A binder for this site on the DUF4404 domain-containing protein from Chloroflexota had to cover a largely helical surface where aromatic and aliphatic side chains lie among acids, bases and amides. The chemical problem was to shield the nonpolar groups from water without stranding their polar neighbours. None of the binders described here was made or assayed, and all structures and binding effects are predictions.

The target sequence was: MDTGNLNKLLEQLQDEIRNTKVVDERGAELLRTLDDDIHTLLEKSTEYPDLVARTDFQRLEEAFYHFEATHPKLTVLISRLMESLNNVGI

The starting design, an 89-residue minibinder, was: SKKKKKREEFIKETAERRKKYLEALKRMLKRLKKAAKEENLELAKDVKEQIYLVAKLLIQLVKKNPDIPNSEKILKETYKYIEAAEKVV

The binder met the target with two helices. Helix 1 lay mainly along the target's Glu61 to Ala69, and helix 2 mainly along its Pro72 to Asn86. Each variant was built on and compared with the template, meaning the best design up to that point.

Changing glutamine 50 to arginine, in binder helix 2, sent computed binding sharply down. Gln50 had hydrogen-bonded to the target's Thr75 and rested against its Val76, whereas the variant could not be placed reliably on the target. A long, charged side chain probably fitted poorly against these small residues.

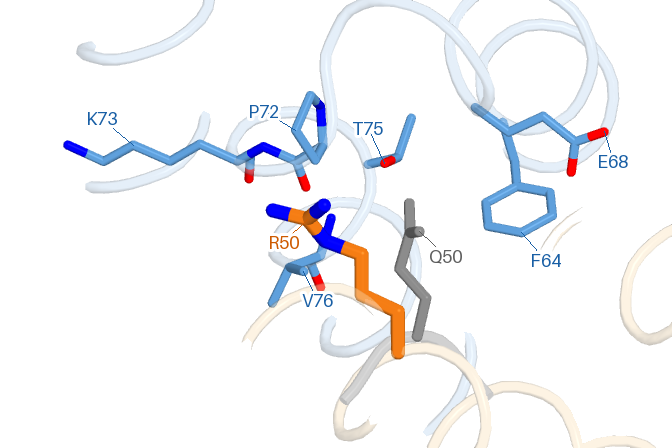
Glutamine 50 to arginine, overlaid on the earlier design's pose near target Thr75 and Val76, with the old side chain gray, the new one orange and target residues blue. The close-ups each come from a single predicted structure, whose polar contacts are dashed; only those that persist from model to model count as bonds in the text.

Changing glutamine 50 to leucine sent computed binding up. Leu50 gave up the hydrogen bond and packed against both Thr75 and Val76 of the target, whose methyl groups plausibly suited a hydrocarbon partner better than an amide. On helix 1, binder Tyr21 gained contact with target Tyr65, and binder Ala24 with target Phe64. This variant became the template.

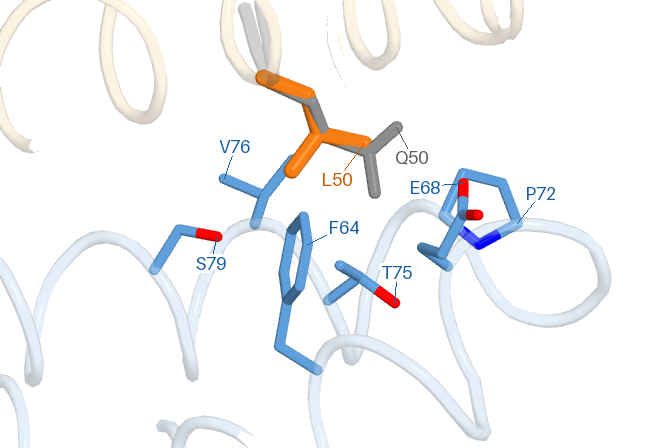
Glutamine 50 to leucine, with target Phe64, Thr75 and Val76.

The substitution of lysine 64 to valine, further along helix 2, was predicted to be severely damaging. In the template the lysine hydrogen-bonded to target Asn86 and lay against Ile90, the target's terminal residue. With valine, no dependable complex emerged. A short, branched side chain presumably lacked the reach for these contacts, and it had no hydrogen-bond donor.

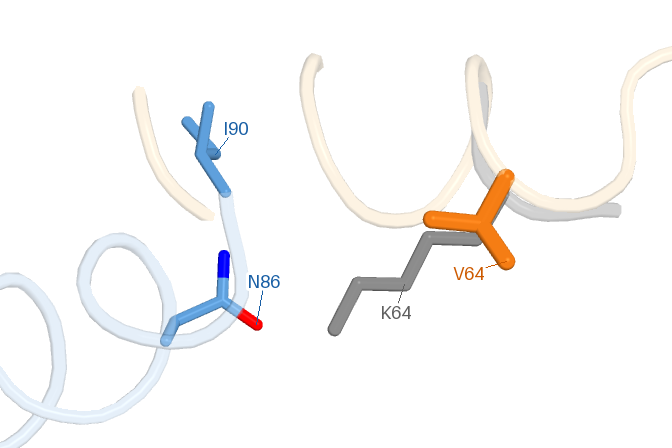
Lysine 64 to valine, with target Asn86 and Ile90.

A variant combining lysine 20 to arginine with arginine 31 to asparagine, both in helix 1, underperformed in silico. Arg20 leaned on target Tyr65 as the lysine had. Arg31 had formed a salt bridge with target Glu68 and packed against Ala69, but the shorter, neutral Asn31 only grazed the alanine. Those lost contacts were the likelier cause, although the substitutions were not separated.

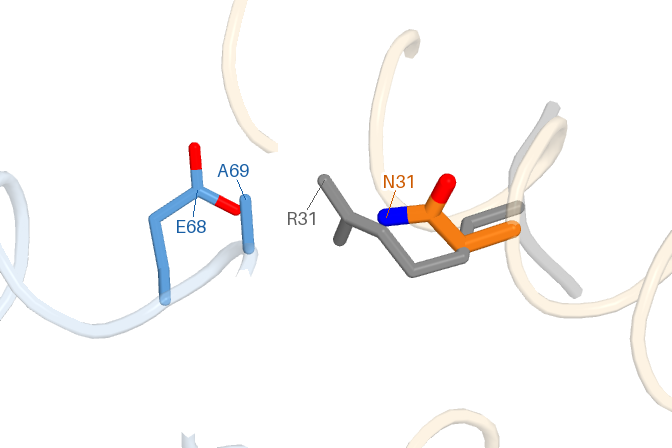
Arginine 31 to asparagine, with target Glu68 and Ala69.

With arginine 17 to leucine and arginine 31 to glutamate, the design was far less likely to bind, by the model. These helix 1 arginines had formed salt bridges with target Glu61 and Glu68, respectively, and the variant had no trustworthy bound arrangement. Removing one positive charge and reversing another probably left the helix mismatched to this acidic stretch, though the share of each was unknown.

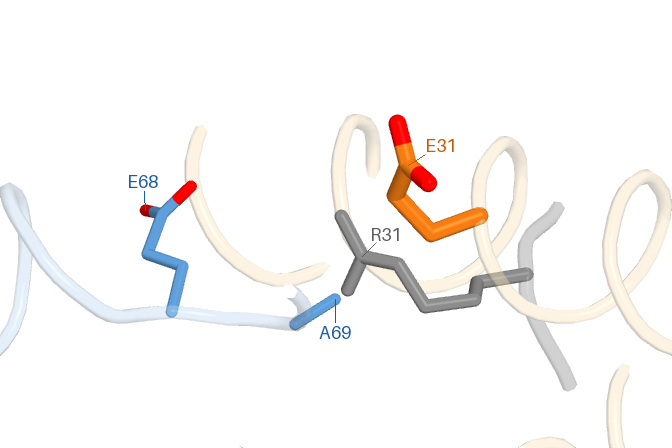
Arginine 31 to glutamate, with target Glu68 and Ala69.

Glutamate 13 to aspartate in helix 1, together with leucine 57 to phenylalanine in helix 2, was greatly inferior by the score. Neither acid at position 13 had a lasting contact with the target. The new ring touched the same target residues as the leucine, namely Phe57, Met82, Glu83 and Asn86. Binder Tyr21 even gained contact with target Phe64, and binder Leu53 with target Val76. The contacts did not explain the loss; an overly bulky ring and aspartate's weaker preference for helices were both possibilities.

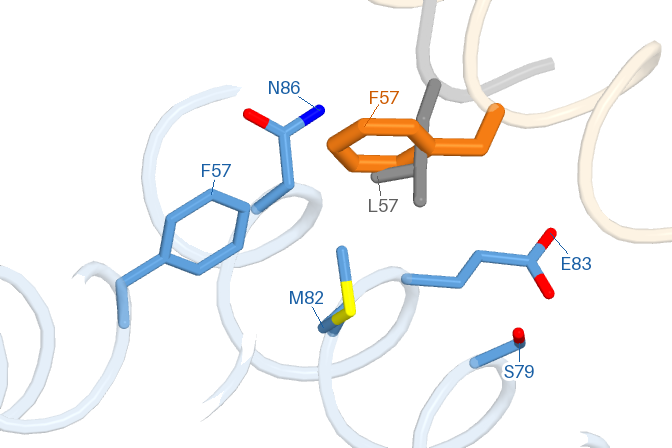
Binder leucine 57 to phenylalanine, with target Phe57, Met82, Glu83 and Asn86.

When glutamate 49 to glutamine was paired with glutamine 60 to lysine in helix 2, computed binding fell steeply. Glu49 had lain against target Val76 and formed a salt bridge with Arg80, while binder Gln60 had hydrogen-bonded to target Asn86 and Asn87. The variant's position on the target was uncertain. Both substitutions made the helix more positive, which may have been unfavorable near the target's arginine, but neither was tried alone.

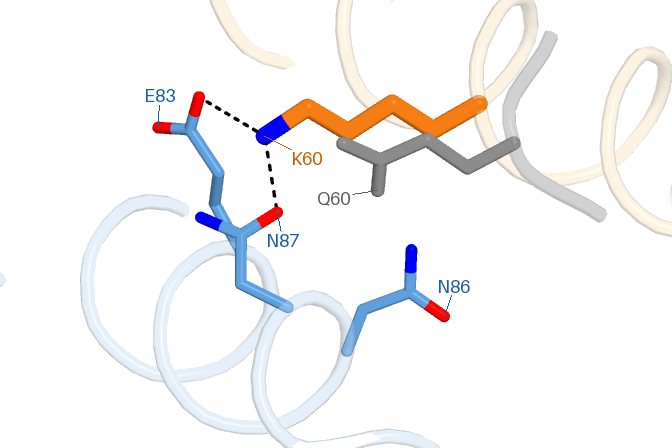
Glutamine 60 to lysine, with target Glu83, Asn86 and Asn87.

A variant combining lysine 20 to arginine with methionine 28 to phenylalanine, both in helix 1, outperformed the template in silico. Met28 had only brushed the target's Phe64 and Glu68, and Phe28 packed against both. Arg20 kept the contact with target Tyr65, although binder Tyr21 lost its own. A broad, rigid ring filling space beside a target aromatic was a plausible source of the gain, but the arginine could also have contributed. Both substitutions were carried forward, joining Leu50 in the new template.

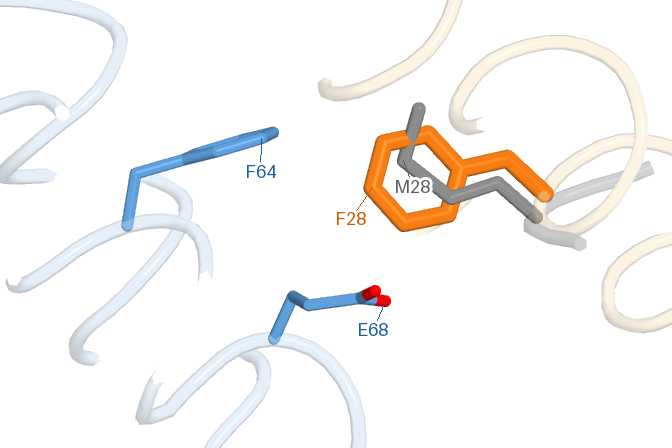
Methionine 28 to phenylalanine, with target Phe64 and Glu68.

Returning leucine 50 to glutamine was predicted to be highly damaging. The glutamine still touched target Val76 but lost the leucine's contact with Thr75. Nearby packing also disappeared, between binder Leu43 and target Pro72 and between binder Asp46 and Glu49 and target Val76. This suggested that the leucine helped seat that whole stretch of helix 2.

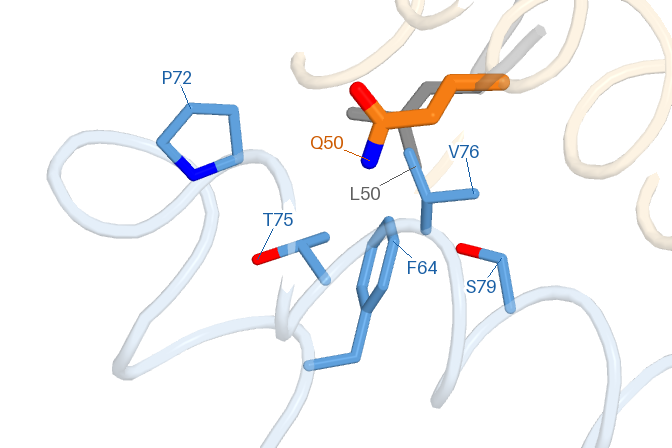
Leucine 50 to glutamine, with target Pro72, Thr75 and Val76.

Aspartate 46 to glutamate and glutamine 60 to asparagine, both in helix 2, together left computed binding about level. The longer Glu46 kept the contact with target Val76 and also reached Lys73. The shorter Asn60 rested against target Asn86 without the glutamine's hydrogen bonds to Asn86 and Asn87. Each substitution preserved its functional group, perhaps explaining the lack of effect, and the template was kept.

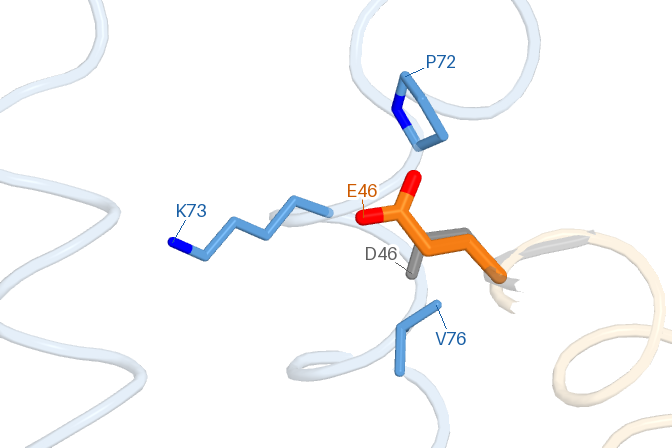
Aspartate 46 to glutamate, with target Pro72, Lys73 and Val76.

Pairing leucine 53 to asparagine with glutamine 60 to asparagine was predicted to be tolerated, with no real gain. Leu53, in the middle of the helix 2 contact face, had packed against target Ser79, Arg80 and Glu83. Asn53 touched only the serine but hydrogen-bonded to it, possibly offsetting the lost packing. Binder Asn60 lay against target Asn86 and kept a hydrogen bond there, losing the one to Asn87. Neither substitution was adopted.

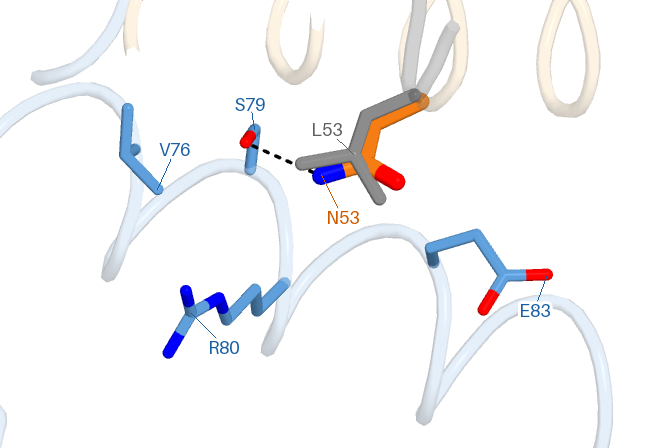
Leucine 53 to asparagine, with target Val76, Ser79, Arg80 and Glu83.

Changing arginine 20 to proline made the design much less likely to bind, by the model. The arginine had rested on target Tyr65, and the variant yielded no credible docking geometry. Proline lacks the backbone amide hydrogen that a helix uses, so it probably distorted helix 1 amid its contact residues as well as removing a contact of its own.

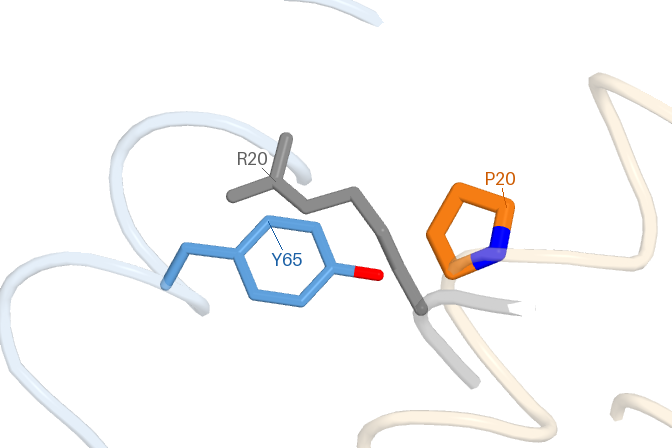
Arginine 20 to proline, with target Tyr65.

On its own, leucine 53 to asparagine was roughly equal to the template by the score. Asn53 again traded the leucine's broader packing for contact and a hydrogen bond with target Ser79, and binder Glu49 gained packing against target Arg80. This polar part of the target apparently accepted either arrangement. The template retained its leucine.

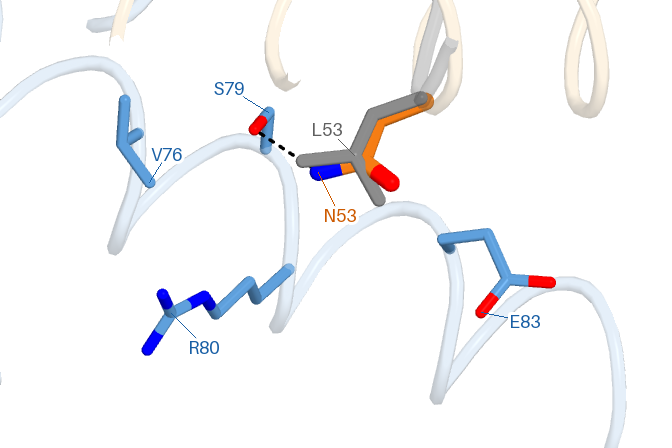
Leucine 53 to asparagine, with target Ser79 and nearby Val76, Arg80 and Glu83.

A variant carrying arginine 27 to tyrosine in helix 1 and leucine 53 to isoleucine in helix 2 underperformed by a wide margin in silico. Tyr27 lay against target Glu68 and Ala69 but could not replace the arginine's salt bridge to Glu68, and binder Tyr21 lost its packing against target Glu61. Ile53 kept the leucine's partners, target Ser79, Arg80 and Glu83. The missing charge pair was the more evident explanation, though a cost from isoleucine's branching close to the backbone could not be excluded.

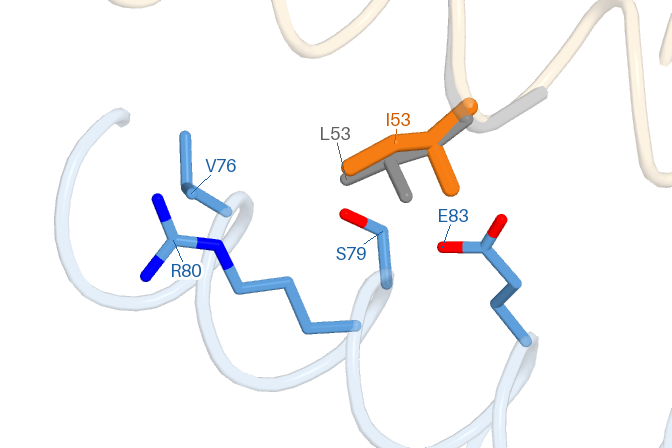
Leucine 53 to isoleucine, with target Ser79, Arg80 and Glu83.

With glutamine 60 to asparagine alone, computed binding was essentially unchanged. The glutamine had hydrogen-bonded to target Asn86 and Asn87, which the shorter amide now only skimmed. Those bonds seemed to add little, perhaps because water could satisfy the same groups. The substitution was not carried forward.

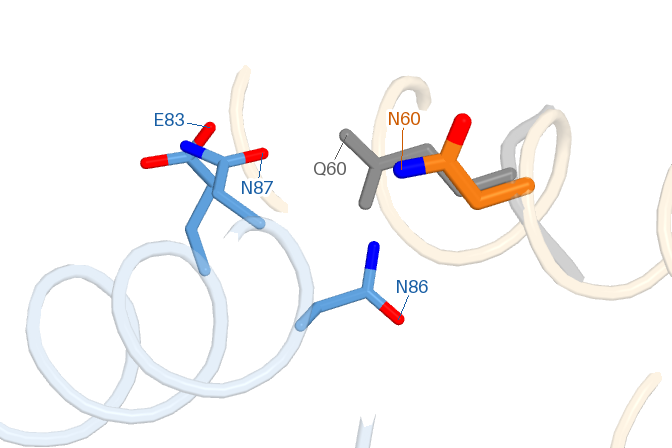
Glutamine 60 to asparagine, with target Glu83, Asn86 and Asn87.

The single substitution of aspartate 46 to glutamate was predicted to be neutral. The side chain's contact moved from target Val76 to Pro72 and Lys73, without forming a salt bridge to the lysine. One light contact appeared to be as good as another here, and the template stayed as it was.

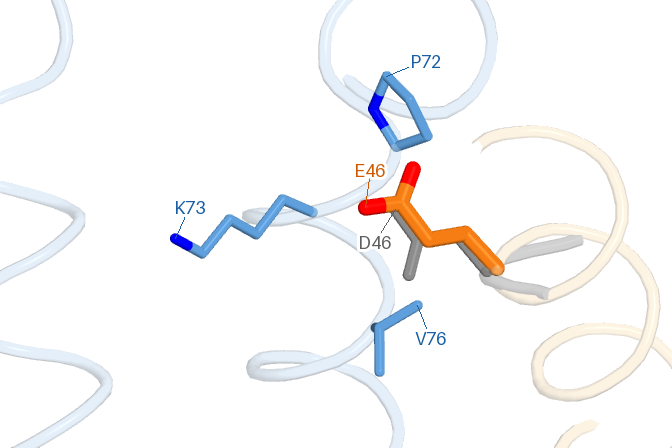
Aspartate 46 to glutamate, beside target Pro72, Lys73 and Val76.

Alanine 15 to lysine, in helix 1, performed on a par with the template in silico. Neither residue made a persistent contact with the target, so the added charge presumably sat in solvent. Ala15 was kept.

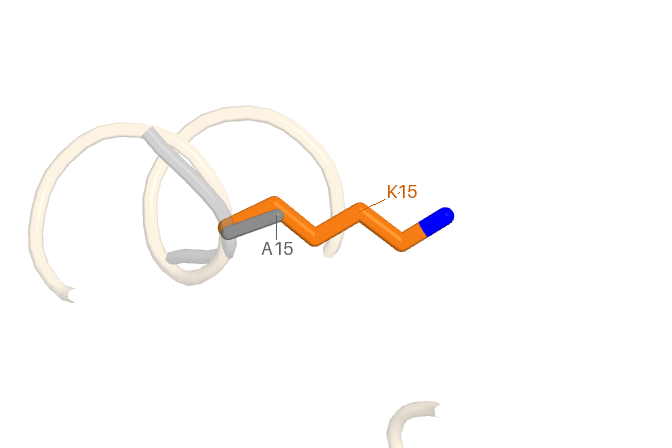
Alanine 15 to lysine, with no target residue near enough to be drawn.

Combining tyrosine 21 to phenylalanine in helix 1 with leucine 50 to arginine in helix 2 drove computed binding far down. Tyr21 had packed against and hydrogen-bonded to target Glu61, and Leu50 had covered target Thr75 and Val76. No reliable complex was obtained for the variant. Arginine at position 50 had already been very damaging in the prediction for the starting design and may have sufficed here, so the value of the tyrosine's hydroxyl remained unknown.

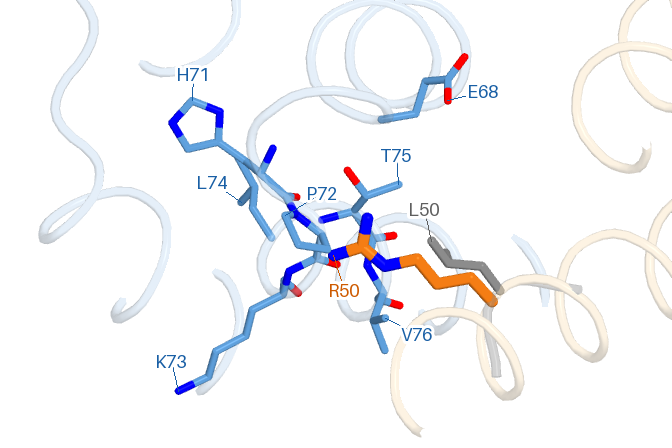
Leucine 50 to arginine, overlaid on the earlier design's pose, with target Pro72, Thr75 and Val76.

The best design overall carried glutamine 50 to leucine, lysine 20 to arginine and methionine 28 to phenylalanine. It was far superior to the starting design by the score, and its interface was predicted with confidence.

Its sequence was: SKKKKKREEFIKETAERRKRYLEALKRFLKRLKKAAKEENLELAKDVKELIYLVAKLLIQLVKKNPDIPNSEKILKETYKYIEAAEKVV

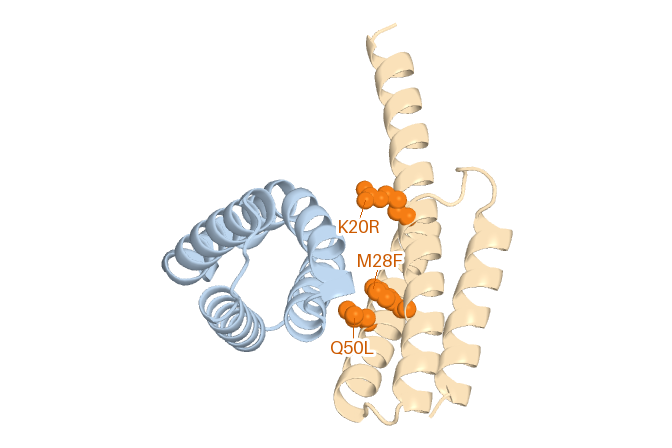
The whole final complex, with the target pale blue, the binder pale orange and the side chains that differ from the start as orange spheres.

Against this target, the predictions favored nonpolar packing flanked by complementary charges. The clearest preference was for leucine at binder position 50, over target Thr75 and Val76. Phenylalanine at 28, against target Phe64, was favored together with arginine at 20, against target Tyr65. The favored design also kept Leu57 against target Met82, arginines at 17, 27 and 31 facing target Glu61 and Glu68, and Glu49 facing target Arg80, although the evidence for these came only from paired substitutions. At binder position 64, lysine reaching the target's terminus was strongly preferred to valine.

The predictions left room for glutamate at binder position 46, asparagine at 53 or 60, and lysine at 15. They disfavored glutamine or arginine at 50, proline at 20 within helix 1, and the pairing of Asp13 with Phe57 in the binder, as well as every variant that replaced a residue forming a salt bridge to target Glu61, Glu68 or Arg80.